Target, a MOSC domain-containing protein from Rhabdothermincola: MTTAGGDRPEGTGGEDLLGVHLERIRQAPADHGIVELVVRRPAVDQREVLDEAQLDIASGLVGDSWSTRSSSRRPEGPDPDRQLTLVSARVMELLAGPRDRWPEAGDQLYVDLDLSEANLPPGSRLAIGETLIEITAQPHRGCAKFSRRFGADAVRLVNSPIGCALRLRGVNARVVRGGAIRRGDTISKA
Starting binder: SSEEELERELQRLLRRFQRVQRRFREAIENGESEEKLEDLEKEAKKTKREIEKVVKRLKKYSPEKNELLMLLINAFISQIRRAIEDRRRRRR

In silico complex, binder last:
Amino acid sequence: MTTAGGDRPEGTGGEDLLGVHLERIRQAPADHGIVELVVRRPAVDQREVLDEAQLDIASGLVGDSWSTRSSSRRPEGPDPDRQLTLVSARVMELLAGPRDRWPEAGDQLYVDLDLSEANLPPGSRLAIGETLIEITAQPHRGCAKFSRRFGADAVRLVNSPIGCALRLRGVNARVVRGGAIRRGDTISKA
Amino acid sequence: SSEEELERELQRLLRRFQRVQRRFREAIENGESEEKLEDLEKEAKKTKREIEKVVKRLKKYSPEKNELLMLLINAFISQIRRAIEDRRRRRR
């Protein structure tokens, strides 16, 4: 292994401003983070911010519309590898601003944790209280709905090569062990 | 050197942009007027244009990094525009 001492941030001085916003996101906790917001989506365009929610292996976040979804492409039911979404709280500060706007993203768990692929490759597990979730390989990408809510520049940013590596749009997961979760809970690598 | 001068000017402009970001957060928290938000948008857009001029001259910035910086700045300016539109909707 070569020594990489020369790639320290000082060489990115002008880039520190590119990095000021992205670097804050990269500096999220790698191991032990915080669940900042929990949002249930009971129906199209409906959002409920919850202090406490239940995770279930079969239905995901209980009361969320994921469990009732179907399509001609998946007649057997909703995609288990898209059961639950997580998004970085630091990314939401950048793209949405104030916390009361975060539910518009359409994600369920808003966490202060480094969600990059380098930190949480598919198969990684996270504990929240007594629950356990697993990061899946299904990509979470910006789409037309995201563009209407946050603008075309936000879509291009989150779908860029660095945006995908840092998972700026978020990440998909599935529930491995159910139970209660609460806003303010620690979310930790298991 | 002139590269160092451009870097210093860029840092000054980025600090100015960060001040606009803080003022916007405060304006939202305090429920400040549509006119205040419009002033912040004008300042953000002016600062963006000055940043663009400097970044185009910096040899150190790759085209990819320049694009990412502008996307970040534009995403923030869109937040201000959205807040202004929300204020207008409520007045009706």
The structures and binding outcomes below were all computed, with binding judged from how the predicted interfaces scored; none of it was measured.

The first step joined two swaps, Q11Y+Q79L. Against the target, this variant was predicted to perform on par with the starting design, so neither swap was kept. Q11 sits on helix 1 and had no steady target contact, and Y11 found none either. Q79, on helix 3, had hydrogen-bonded through its side chain to the backbone of the target's L94 and G97 while lying against L95, A96 and G97. L79 gave up those hydrogen bonds but stayed against the same stretch and added L94. Apolar contact may have made up for the lost polar ones, though the modelled pose also shifted and the two swaps were not separated.

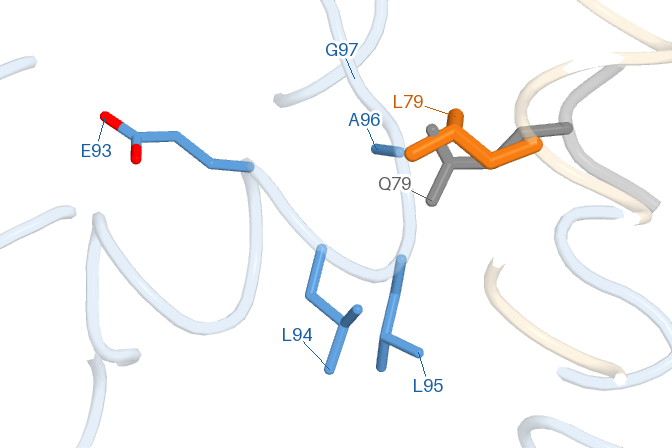
Close-up of Q79L, with the old side chain in gray, the new one in orange and target residues E93 to G97 in blue. In every panel, a dashed line is a polar contact in that particular model; a bond that most other predictions lack is treated as absent in the text.

The next step was Y61M, in the loop before helix 3. Due to Y61M, the interaction was predicted to be essentially undisturbed, and the working design stayed as it was. Y61 had rested on the target's L18, while M61 had no steady contact. The pose shifted too: the binder's L69 lost L18 and its L72 lost H21, while R82 came to lie against R149. The exchange of contacts is clear, but it doesn't show why the result held level.

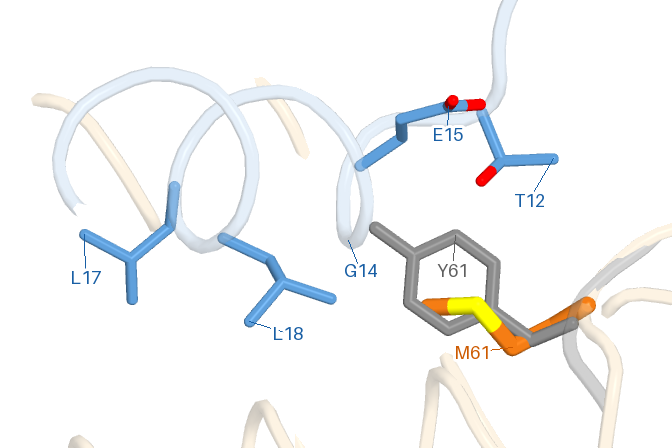
Close-up of Y61M beside target residues E15, L17 and L18.

Then came I73L+F76Q, both on helix 3. This was probably a much better binder, by prediction, and both swaps were carried forward. Neither I73 nor L73 had a steady target contact. F76 had none either, but Q76 formed a side-chain hydrogen bond to the backbone of the target's L94. A polar side chain can satisfy exposed backbone in a way phenylalanine cannot, which may be part of the gain. Around it the pose shifted: K65 formed a salt bridge with D16, A75 met A154, and Q79 lost its hydrogen bonds to L94 and G97. Because the swaps came together, the credit can't be assigned to Q76 alone.

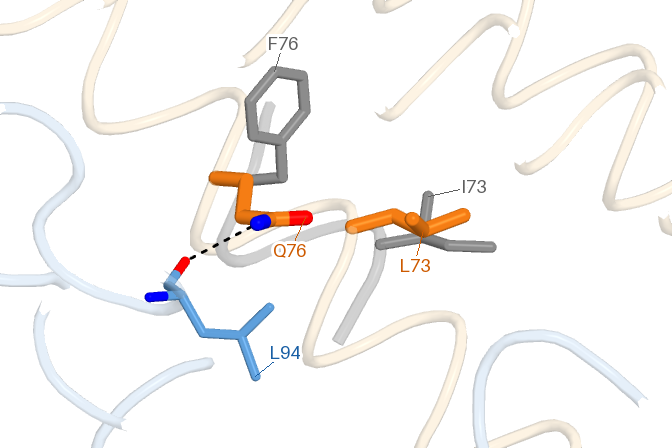
Close-up of F76Q and I73L near target residue L94.

On that new working design, L72Q was tried in the middle of helix 3. Against the working design, it was predicted to leave a poorer binder, and L72 was kept. L72 had been lying against the target's L94 and L157. Q72 still touched both, and L22 as well, and elsewhere Q76 gained a hydrogen bond to H21 and Q79 one to the backbone of A96. K65 lost its salt bridge with D16. The likeliest reason for the decline is that a polar amide is a poor match for a leucine-lined patch, even when it still touches it.

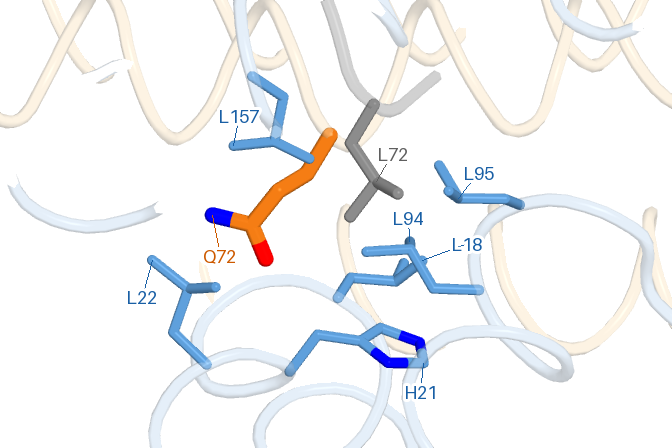
Close-up of L72Q among target residues H21, L22, L94 and L157.

The following step combined F24Y+Q79Y+R82S. The binder bearing these swaps was predicted to underperform the working design, and none was retained. On helix 1, Y24 picked up P98, where F24 had no steady contact. On helix 3, Y79 lay against L95, A96 and G97, where Q79 had made only loose contact with its surroundings. R82 had been stacked on the target's R149; S82 lost that but hydrogen-bonded to R101. So the variant gained contacts at two positions and still fell back. Trading a long charged side chain for a short serine may have cost something, but the step doesn't isolate it.

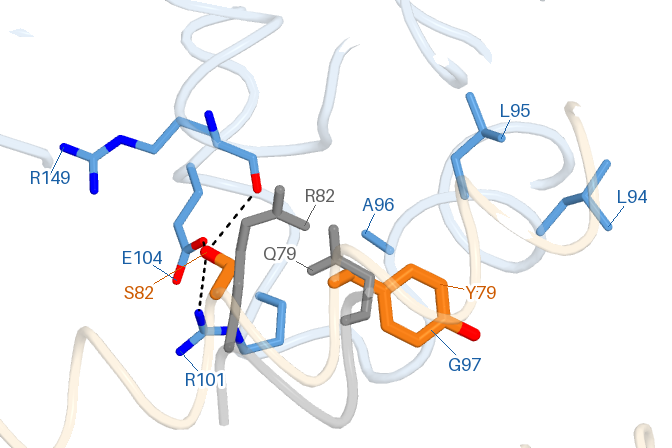
Close-up of Q79Y and R82S, with target residues L95, A96, G97, R101 and R149 drawn.

L14V, on helix 1, was a single swap. Introducing L14V into the binder was predicted to keep its affinity for the target about the same, and L14 stayed. Both side chains lay against the target's L17. Valine is smaller than leucine but just as apolar, which probably explains why so little changed. The salt bridge from K65 to D16 disappeared in this model without a visible penalty.

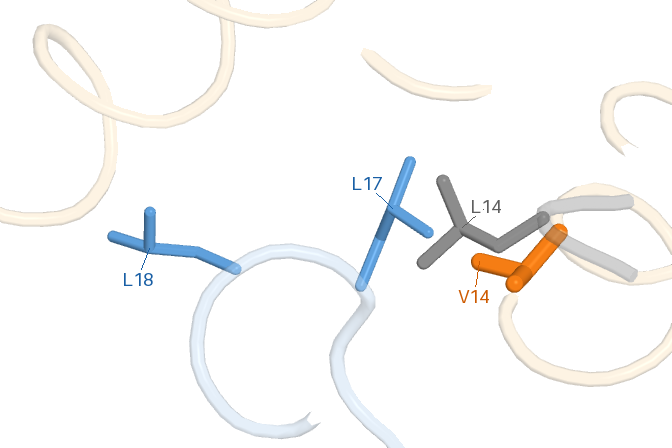
Close-up of L14V next to target residues L17 and L18.

Three swaps came next: I28P+L69M+D86N. Against the target, this variant was predicted to perform on par with the working design, which was left unchanged. I28, on helix 1, had only grazed P98, and so did P28. On helix 3, L69 had sat firmly on L18, while M69 made only loose contact with L18 and D16. D86 had paired with the target's R101 while lying close to the like-charged E104; N86 had no steady contact. N74 also lost its hydrogen bond to D153. Losing a charge that attracted one neighbour and repelled another may have roughly cancelled out, but with three swaps at once that is only a possibility.

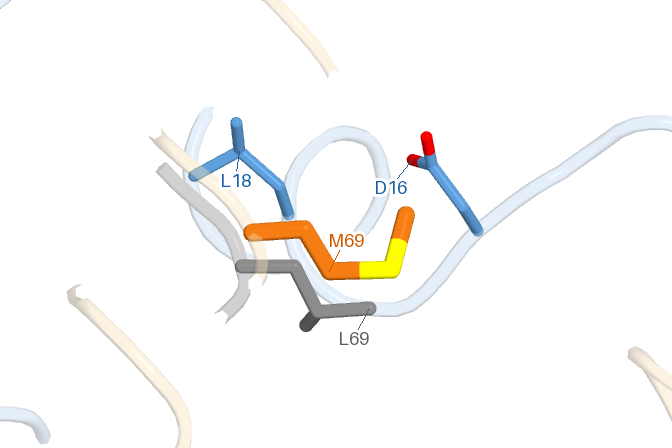
Close-up of L69M beside target residues D16 and L18.

L71V, also on helix 3, followed. Due to L71V, the interaction was predicted to be badly undermined, and L71 was kept. L71 had covered the target's D153, R156 and L157. V71 still reached D153 and L157 but lost R156. Nearby, L72 lost its contact with L157, and K65 lost its salt bridge with D16. The shorter valine probably filled this part of the interface less well than leucine had.

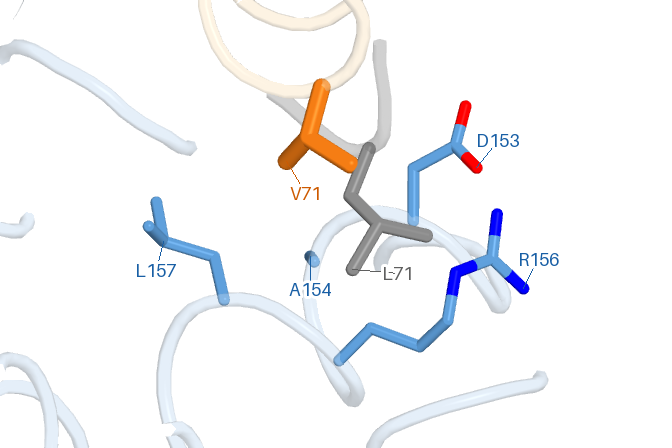
Close-up of L71V against target residues D153, R156 and L157.

S78F was tried one turn or so further along the same helix. This was probably a much better binder, by prediction, and F78 joined the working design. S78 had no steady contact with the target. F78 lay against R149, F150 and G151, with a shift in the pose. A large aromatic ring suits a site with another aromatic and the long side chain of an arginine, and this swap was made alone, so the predicted gain belongs to it and the shift it brought.

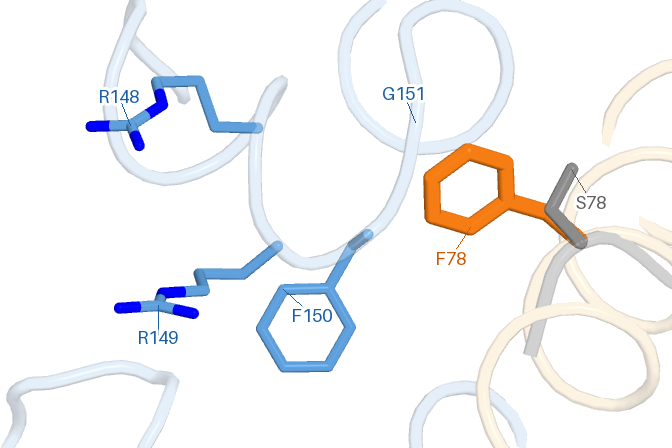
Close-up of S78F with target residues R149, F150 and G151.

E7Q, near the start of helix 1, was the next swap. Against the working design, it was predicted to leave the binder essentially unchanged, and E7 was kept. Neither side chain had a steady target contact. The model did gain a hydrogen bond between the binder's Y61 and the target's D16, but that brought no clear benefit. Removing a negative charge here seems to matter little, as expected for a residue that wasn't engaged.

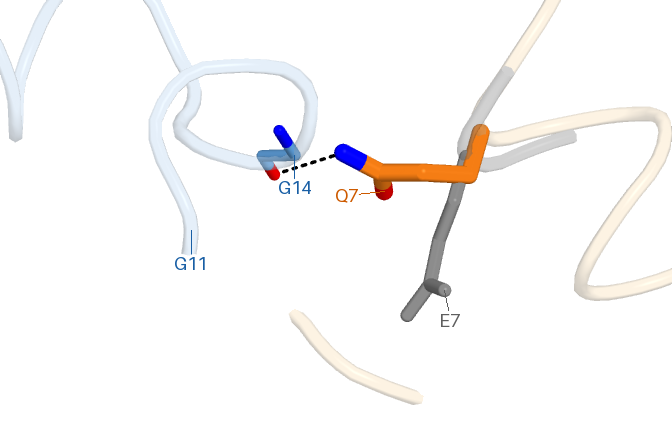
Close-up of E7Q near target residues G11 and G14.

The next step, R25Y+V55M+L73Y, touched all three helices. The binder bearing these swaps was predicted to outperform the working design, by a plain margin, and all three were carried forward. On helix 1, R25 had only brushed G97, while Y25 lay against P98. On helix 2, V55 and M55 both rested on L17. On helix 3, L73 had no steady contact, whereas Y73 both hydrogen-bonded to and lay against H21. R82 also came to rest on R149. Tyrosine can offer a ring and a hydroxyl together, which plausibly suits both P98 and H21, but the step can't say which swap did the work.

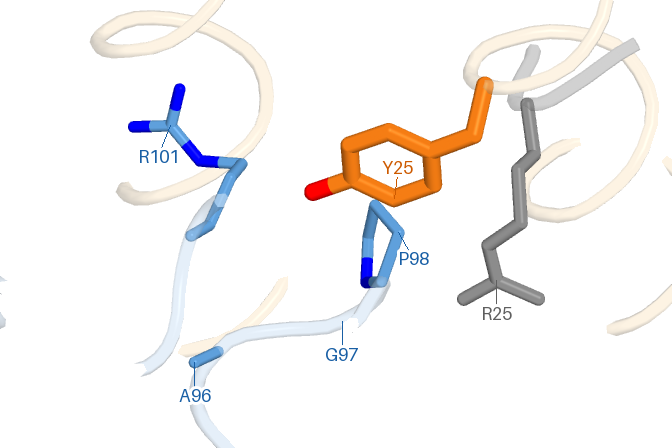
Close-up of R25Y beside target residues G97, P98 and R101.

L69V returned to a position already seen with methionine. Introducing L69V into the binder was predicted to leave its affinity for the target about where it was, and L69 stayed. Both leucine and valine lay against the target's L17 and L18. The smaller side chain kept the apolar contact, which is probably why little changed.

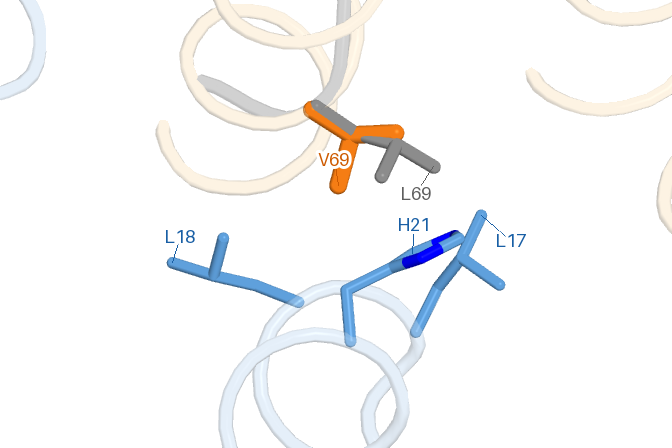
Close-up of L69V against target residues L17 and L18.

K60N+Y73L paired a loop swap with one that put leucine back at position 73. Against the target, this variant was predicted to perform on par with the working design, so Y73 and K60 both stayed. Neither K60 nor N60 had a steady contact. L73 lost the hydrogen bond and packing that Y73 had made with H21. L10 and M55 also lost L17, and L72 lost H21, while Q11 gained a hydrogen bond to the backbone of E15. With so much contact gone and no clear penalty, the tyrosine at 73 looks less decisive than its contacts suggest, although K60N could have masked a cost.

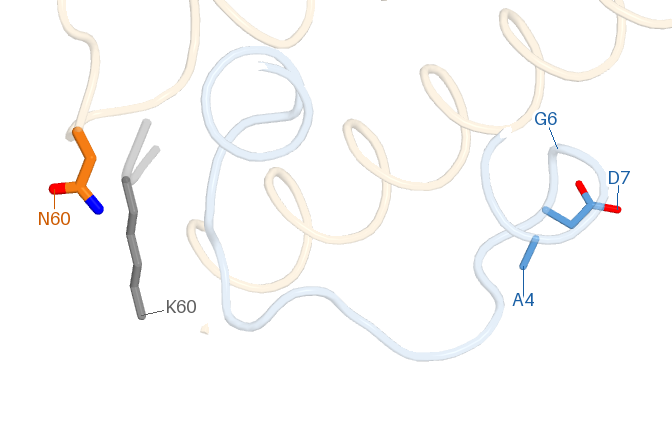
Close-up of K60N, with target residues A4, G6 and D7 drawn.

L14Q tested a polar side chain where valine had been tried before. Due to L14Q, the interaction was predicted to be largely undisturbed, and L14 was retained. L14 lay against L17; Q14 kept that contact and added D16. Y73 lost its packing on H21. Glutamine is about as long as leucine, so it could still reach L17, and the position seems to tolerate the added polarity.

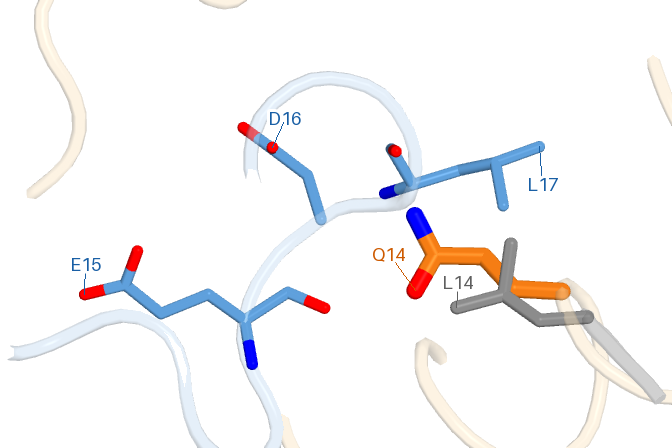
Close-up of L14Q next to target residues D16 and L17.

E3D, close to the start of helix 1, was a small swap that kept the negative charge. It was probably a neutral change, by prediction, and E3 stayed. Neither side chain had a steady contact with the target, so there was little for the shorter acid to alter.

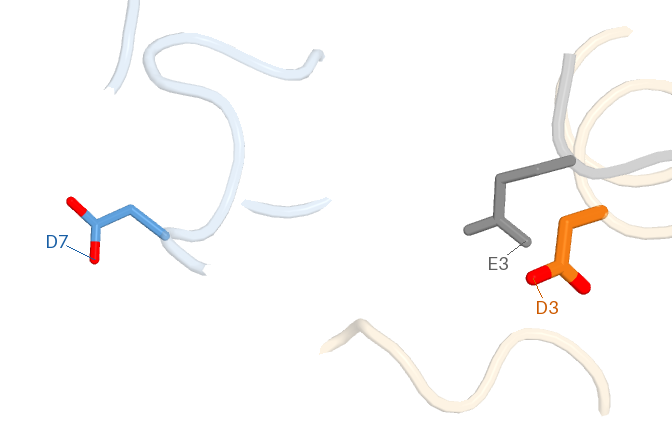
Close-up of E3D near target residue D7.

E3R+E7D+L69M brought three earlier positions together. Against the working design, these swaps were predicted to leave the binder much the same, and none was adopted. R3 made no steady contact despite its reversed charge, and E7's faint touch on G11 was gone with D7. M69 kept L18 but lost L17, which M55 lost as well. Thinner contact around L17 again came without a clear predicted cost.

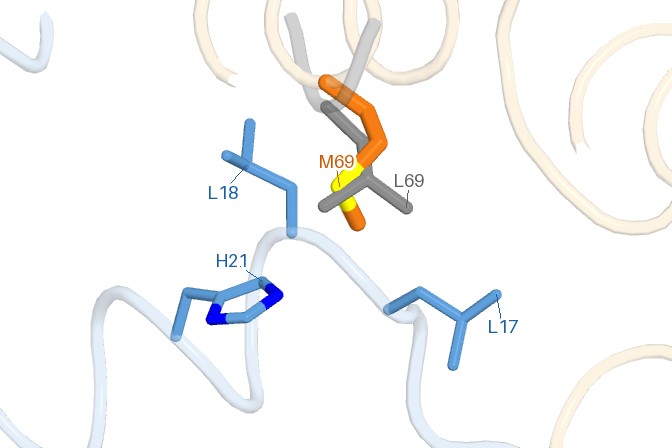
Close-up of L69M beside target residues L17 and L18.

The best design is therefore the one carrying R25Y, V55M, I73Y, F76Q and S78F, and it was predicted to be far better than the starting binder.
Final binder: SSEEELERELQRLLRRFQRVQRRFYEAIENGESEEKLEDLEKEAKKTKREIEKVMKRLKKYSPEKNELLMLLYNAQIFQIRRAIEDRRRRRR

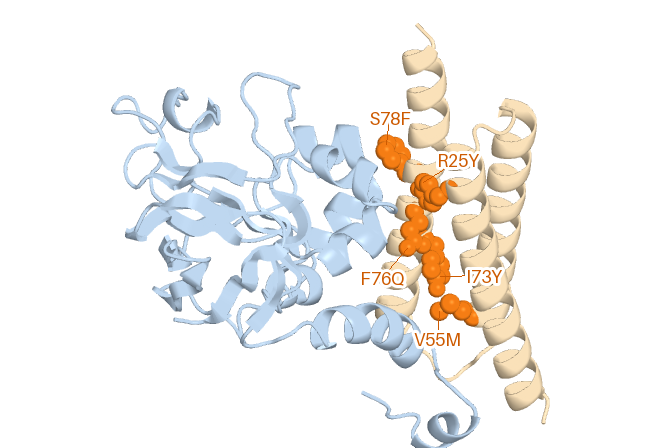
The whole final complex, with the target in pale blue, the binder in pale orange and the side chains that differ from the start as orange spheres.

For this target, the predictions favor a binder whose third helix carries most of the interface. Its core should be apolar and well filled. Keep leucine at 71, where it covers D153, R156 and L157 and where valine was costly, and at 72, facing H21, L94 and L157, where glutamine was a setback. At 78, use a large aromatic against R149, F150 and G151; this is the clearest single gain. Glutamine at 76 is worth keeping for its hydrogen bond to the backbone of L94, though its benefit was only seen together with a swap at 73.

Tyrosines at 25 and 73 give sensible partners to P98 and H21, and methionine at 55 rests on L17, but they arrived together, and leucine at 73 later did about as well alongside K60N. Near L17 and L18, positions 14 and 69 are forgiving: 14 accepted valine and glutamine, and 69 accepted valine, with methionine tested only in company.

The charged end of helix 3 calls for more caution. In the final model R82 pairs with E104 but sits near R101 and R149, while D86 pairs with R101 but sits near E104. Losing D86 within a group of swaps did no clear harm, and losing R82 came with a setback that wasn't isolated. Q79 hydrogen-bonds to R101 and to the backbone of R149; leucine there was neutral and tyrosine was part of a poorer variant, so glutamine is a reasonable default.

Avoid shortening the leucine at 71 or putting an amide at 72, and don't expect much from positions 3 and 7, which scarcely meet the target. Nor should a tally of contacts be trusted alone, since several variants gained or lost them without a matching change in predicted binding.